Researcher: The target is a BrnT family toxin from Rhizobium: MKIGGFDWDNGNWPKCGKHGLSKSQIESIFDGDVRVLDDSSDRDEEHRYRGIGKDGDDRYTFIVFCLRRKNRLTLLRPVSARYMHAKEVRHLEQQKA

The starting nanobody, numbered sequentially along its chain, is: DVQLVESGGGLVQAGGSLRLSCAASGFTFSDYDMYWGRQAPGKGREWVSGINDDGSGSAYASSVKGRFTISRDNAKNTLYLQMNNLKPEDTALYYCVKGHQREDPPHQYLILRFYWGQGTQVTVSS

Folding the sequences together gives this model.
Amino acid sequence: MKIGGFDWDNGNWPKCGKHGLSKSQIESIFDGDVRVLDDSSDRDEEHRYRGIGKDGDDRYTFIVFCLRRKNRLTLLRPVSARYMHAKEVRHLEQQKA
Amino acid sequence: DVQLVESGGGLVQAGGSLRLSCAASGFTFSDYDMYWGRQAPGKGREWVSGINDDGSGSAYASSVKGRFTISRDNAKNTLYLQMNNLKPEDTALYYCVKGHQREDPPHQYLILRFYWGQGTQVTVSS
């Protein structure tokens, strides 16, 4: 799975920002490591991946995204993003362990 | 180590053109999708344009479509951005960014991360 950017249009913005994150804050989550909880790349373009990362202020962030192919380039399309409590992160890690 | 070194920025009048370059090293350049990001004064960083590994496909943010052209030369490990009809709103620090590839070293989870260069300043005067 190769990813070369972000996909934004009226279908996902401003909806993706409803919890208070800007486009740039959402994109910045991927400046650090984002752990993907659903790692199947064989799903269709409507498959929604869930990820845990941090923003530029080191706050845990939960992101839902899908992949879009545009002109032979795969783009990351954010669907929703919010901050999370450390308890939520621990709970999700226990379910994967 | 991954190194991305951008160049070609400068001061240009509105309506002018610049060509940015990014020299890449520390990874197999031709295996990765690449993109340009930018950060305007007082704003967060944003995606500008991306290009796939062999250069056969590209995409653009709506604000630059029709004015900017991304390209790459895999023999020279170099990414380019041709910027035409520049506007004051294009004033920003421009970054070369290494895309994600799933075939990176194995681990227990899939990890997504993008790597950023140092940036080159573009200033468009009105």

Modeller: Every structure and binding effect discussed here is computed rather than measured.

Researcher: In the first trial, Y35P/L110N would impair recognition of the target. True?

Modeller: Not true; predicted recognition stays about steady, and the starting design is kept. In CDR1, proline retains Y35's contact with target G4 but loses G5. In CDR3, asparagine gives up L110's packing against target M1 and V36 but preserves the backbone hydrogen bond to V36.

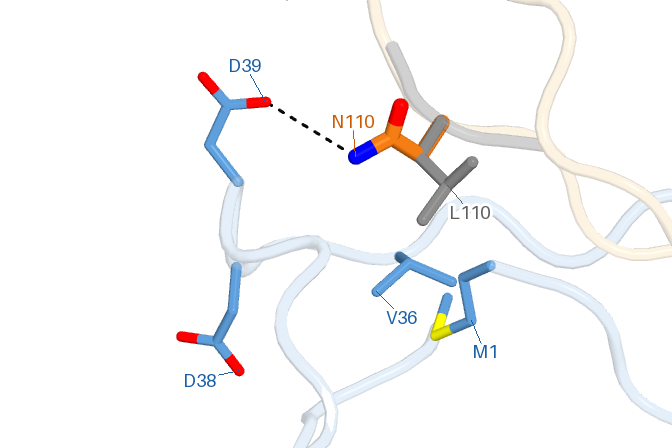
L110N near target M1, V36, D38 and D39, with the old side chain gray, the new one orange and target residues blue. In every panel, a dashed line is a polar contact in that particular model; a bond that most other predictions lack is treated as absent in the text.

Researcher: If H107G/F114I were made, would binding suffer?

Modeller: Yes, predicted binding would suffer greatly. In CDR3, H107 has no stable contact, whereas F114 rests against target I3, F6 and F30. Disturbing that hydrophobic patch may be responsible, but the variant cannot be placed reliably, and neither edit is isolated.

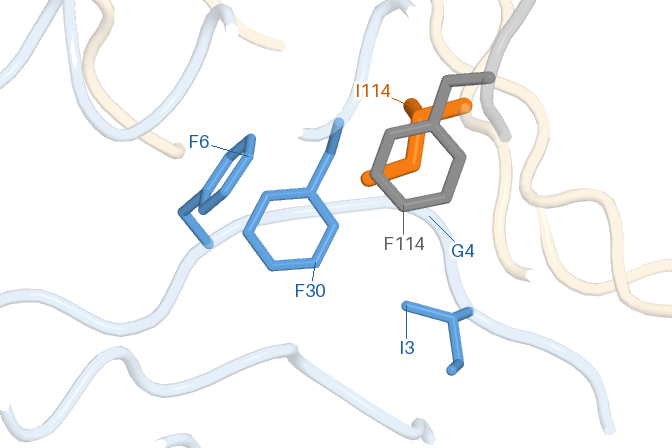
F114I beside target I3, G4, F6 and F30.

Researcher: Compared with the best design so far, does I111E improve binding?

Modeller: No, predicted binding declines sharply. I111 in CDR3 lies against target D33 and R35. Glutamate brings a negative charge close to that aspartate, so repulsion is a likely cause.

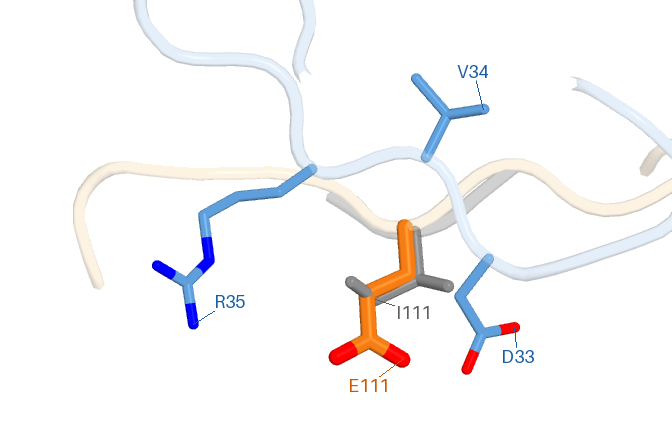
I111E beside target D33, V34 and R35.

Researcher: What happens when the binder carries D33F?

Modeller: Binding is predicted to improve, making this the best design so far. The CDR1 aspartate touches only target L73, while phenylalanine also reaches K2, I3, G4 and T74. Its broad ring probably covers surface that the short, charged side chain leaves open.

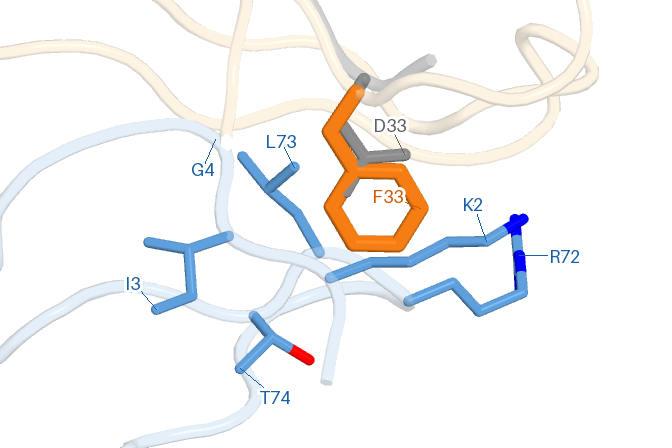
D33F among target K2, I3, G4, R72, L73 and T74.

Researcher: Could G99F/L110I boost affinity?

Modeller: Yes, it boosts predicted affinity, and both CDR3 edits carry forward. G99 only grazes target I3, whereas phenylalanine packs against M1, K2 and I3, plausibly filling a gap. Isoleucine at 110 loses target M1 but holds V36. Nearby, binder H100 releases target I3, while binder R102 gains a salt bridge to target D33. Neither edit can take sole credit.

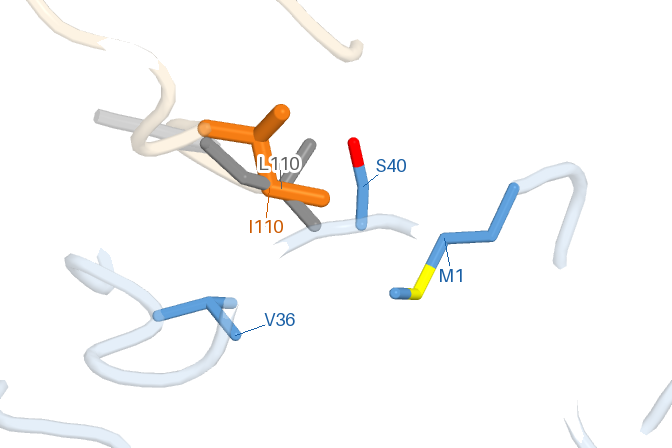
L110I near target M1, V36 and S40.

Researcher: Quick check on F33E/Q101L/L112S: gain, loss, or wash?

Modeller: A large predicted loss. Glutamate at 33 trades some ring contacts for hydrogen bonds and a salt bridge to target R69. In CDR3, position 101 shifts from target M1 to I3. Serine forms new hydrogen bonds but loses L112's packing with target M1, F30, V36 and F65 and its backbone bond to V34. The added polar contacts apparently cannot replace what is lost.

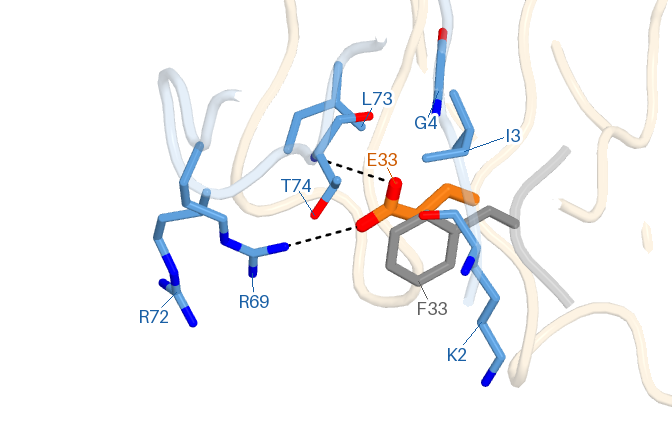
F33E among target K2, I3, G4, R69, L73 and T74.

Researcher: F99Y/Q108L/L112F would impair recognition. True?

Modeller: True, modelled recognition is impaired. Tyrosine at 99 keeps target I3 but loses M1 and K2. Binder position 108, previously unengaged in CDR3, gains a backbone bond to target V36. Phenylalanine at 112 moves its backbone bond from target V34 to G32 and loses V36 and F65, suggesting that the loop sits less well.

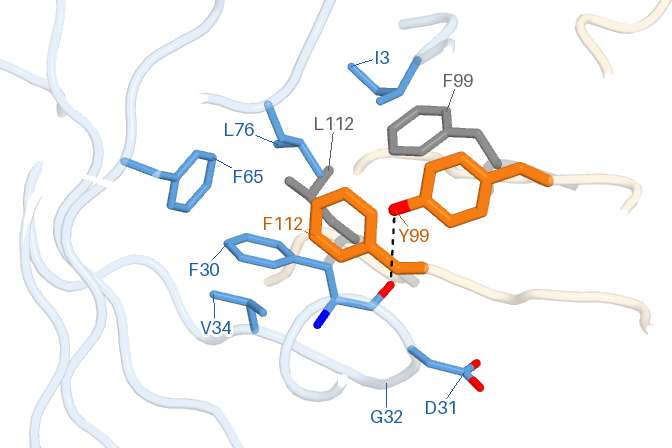
L112F and F99Y with target I3, F30, G32, V34, F65 and L76.

Researcher: If F33D/F99I/H107G were made, would binding suffer?

Modeller: Yes, it is expected to suffer. Aspartate at 33 loses target I3 and G4, isoleucine at 99 keeps only target I3, and position 107 still has no lasting contact. Removing both rings probably leaves the target's N-terminal stretch less well covered.

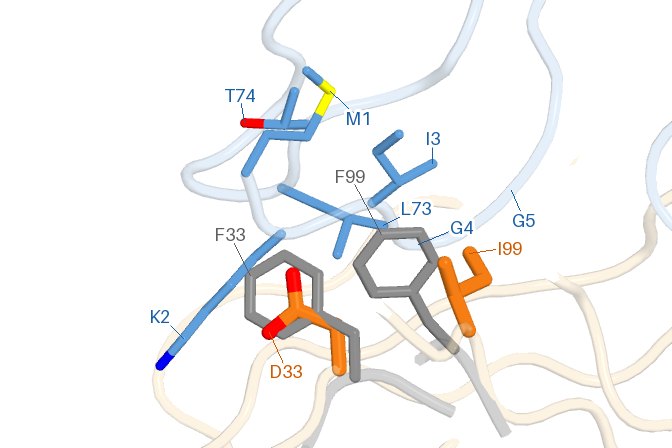
F33D and F99I with target M1, K2, I3, G4 and L73.

Researcher: Does the S58T version bind better than the best design so far?

Modeller: No, computed binding is on a par, so serine stays. In CDR2, threonine retains one of serine's two hydrogen bonds with target N71, and binder L112 loses contact with target F30. Neither change seems costly.

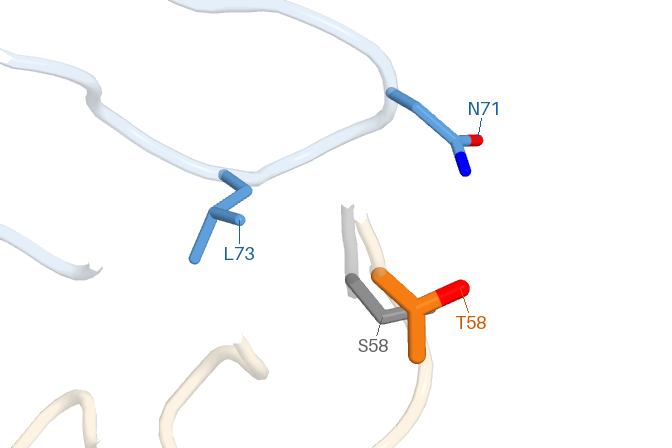
S58T beside target N71 and L73.

Researcher: What happens to binding with I51Y/G57M?

Modeller: It deteriorates greatly in the prediction. In CDR2, either residue at 51 only brushes target L73, while methionine at 57 replaces glycine's glancing contacts with packing against target R72. Binder framework residue W47 gains target L73 but loses G5, F6 and a hydrogen bond to E27. The added bulk may shift how the nanobody sits.

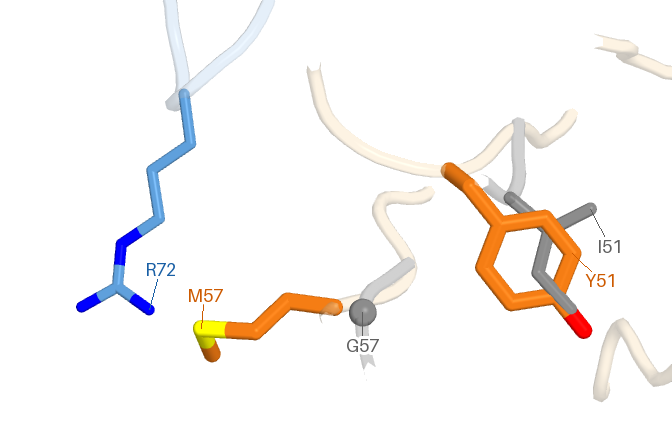
G57M and I51Y near target R72, with the old binder laid onto the new pose.

Researcher: Could Y109Q boost affinity?

Modeller: No, predicted affinity stays about level, and the edit is dropped. The CDR3 tyrosine rests on target L37, while glutamine touches and hydrogen-bonds to target R35. That looks like an even exchange.

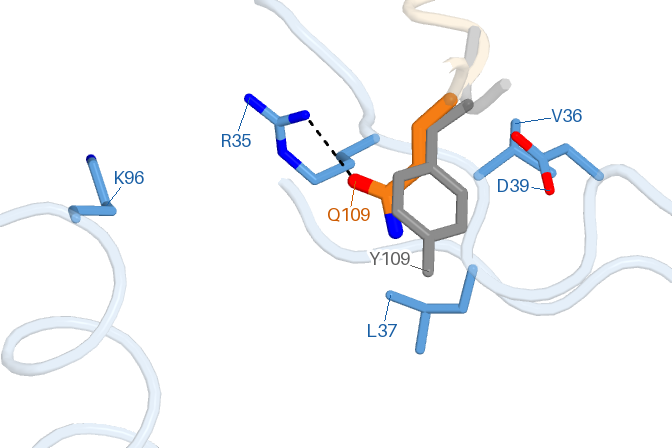
Y109Q near target R35, V36 and L37.

Researcher: E103L/Y109K/F114L: gain, loss, or wash?

Modeller: A predicted gain, and all three edits join the best design so far. CDR3 position 103 has no stable contact before or after. Lysine at 109 keeps target L37 and adds R35. Leucine at 114 gives up target I3 but holds F6 and F30, including the backbone bond to F30. Binder F99 now leaves target M1 and reaches F6, F30 and L76, perhaps because the smaller leucine makes room.

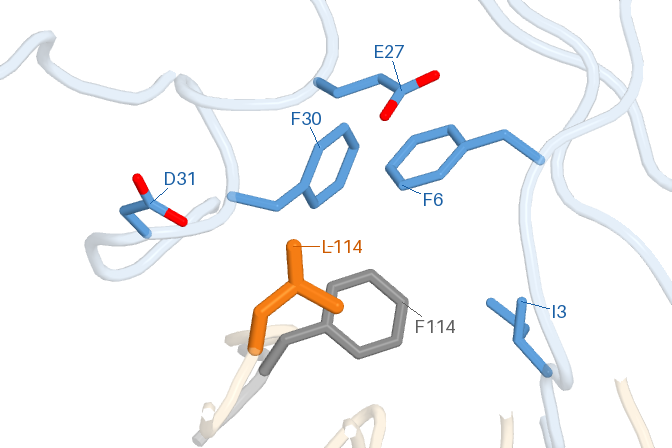
F114L beside target I3, F6, E27, F30 and D31.

Researcher: The reversal L114F alone would impair recognition. True?

Modeller: True, predicted recognition is impaired. Phenylalanine regains target I3, but binder F99 retreats from target F6, F30 and L76 to M1 and K2. This isolates a benefit of leucine in this design and suggests that the two rings compete for one hydrophobic patch.

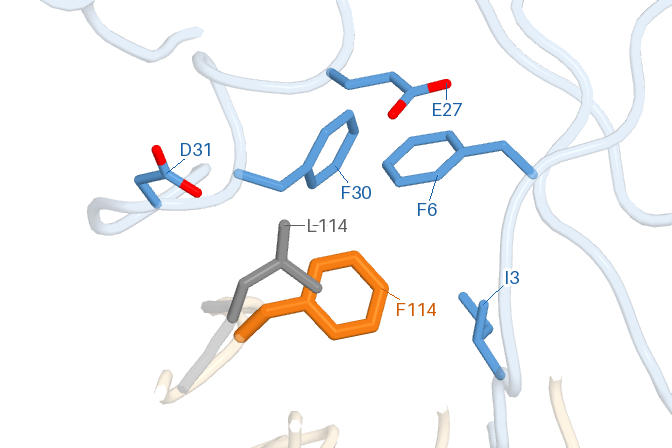
L114F beside target I3, F6, E27, F30 and D31.

Researcher: If F99Y/L114F were made, would binding suffer?

Modeller: Yes, modelled binding would suffer severely. The ring at 114 again reaches target I3, while tyrosine at 99 leaves target F6, F30 and L76, lies along M1, K2 and I3, and hydrogen-bonds to M1's backbone. The loss exceeds that of L114F alone, so the hydroxyl seems to add a cost despite the new bond.

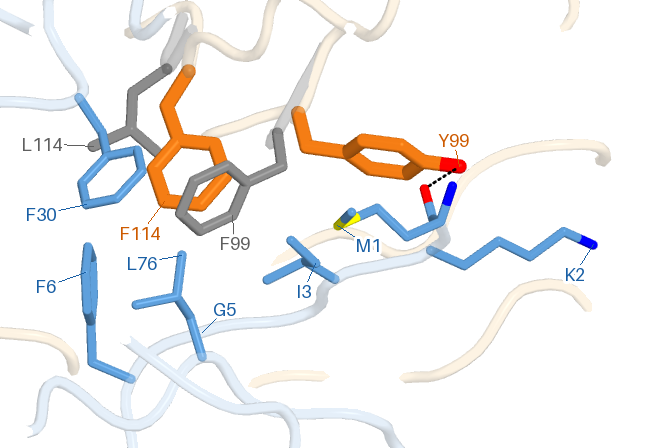
F99Y and L114F with target M1, K2, I3, F6, F30 and L76.

Researcher: Against the best design so far, does I51Y/S56G improve binding?

Modeller: No, predicted binding declines. Before and after, these CDR2 positions only skim target L73 and R72, respectively. Binder W47 loses target L75, and binder L112 gains target F65. The contacts do not clearly explain the decline.

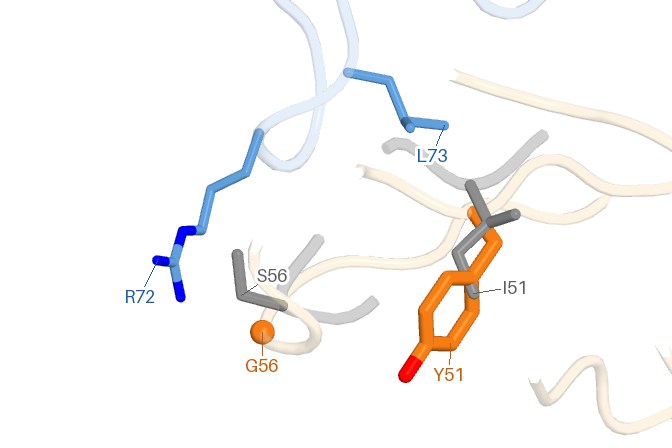
S56G and I51Y near target R72 and L73.

Researcher: What happens when the binder carries D31Y/S56N?

Modeller: Binding is expected to stay about level, so neither edit is kept. CDR1 position 31 bonds to target K2 through its backbone, which tyrosine preserves. Asparagine at 56 meets target R72 more fully than serine does, without evident benefit.

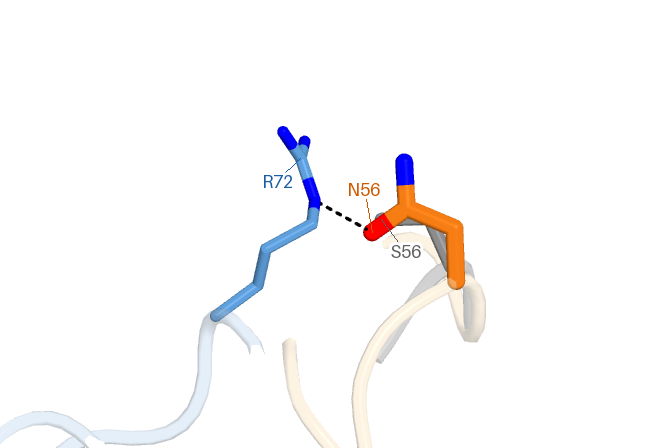
S56N beside target R72.

Researcher: Which design is best overall?

Modeller: The one carrying D33F/G99F/E103L/Y109K/L110I/F114L, which is predicted to bind far better than the start, with a confidently modelled interface: DVQLVESGGGLVQAGGSLRLSCAASGFTFSDYFMYWGRQAPGKGREWVSGINDDGSGSAYASSVKGRFTISRDNAKNTLYLQMNNLKPEDTALYYCVKFHQRLDPPHQKIILRLYWGQGTQVTVSS

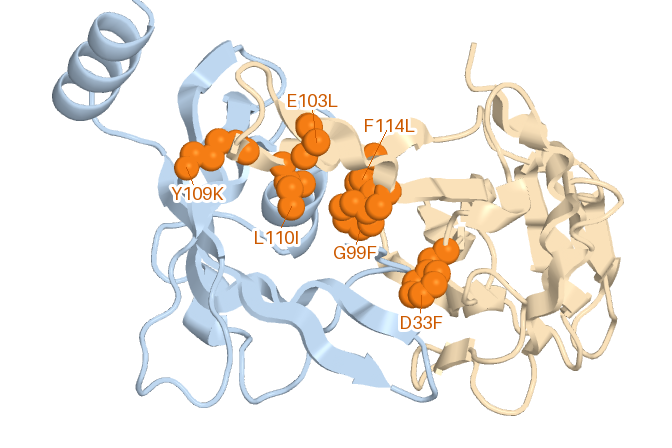
The final complex, with the target pale blue, the binder pale orange and side chains that differ from the start as orange spheres.

Researcher: What does this target want from a binder?

Modeller: The predictions favor hydrophobic side chains that fit together. Binder F33 spans the target's N-terminal stretch, L73 and T74. Binder F99, L112 and L114 surround target F30, with leucine at 114 apparently leaving room for the ring at 99. Backbone bonds from binder 110, 112 and 114 fasten CDR3 to target V36, V34 and F30. Around these, binder W47 packs against target G5 and L75, and binder R45, D53 and R113 form salt bridges with target D31, K2 and D33, respectively.

The predictions disfavor a negative charge at binder 111 and, alongside F99, phenylalanine at 114. Tyrosine at 99 also looks costly. Serine or phenylalanine at 112, isoleucine at 114 and tyrosine at 51 warrant caution, though each appears only with other edits. Binder positions 31, 58, 109 and 110 seem more forgiving.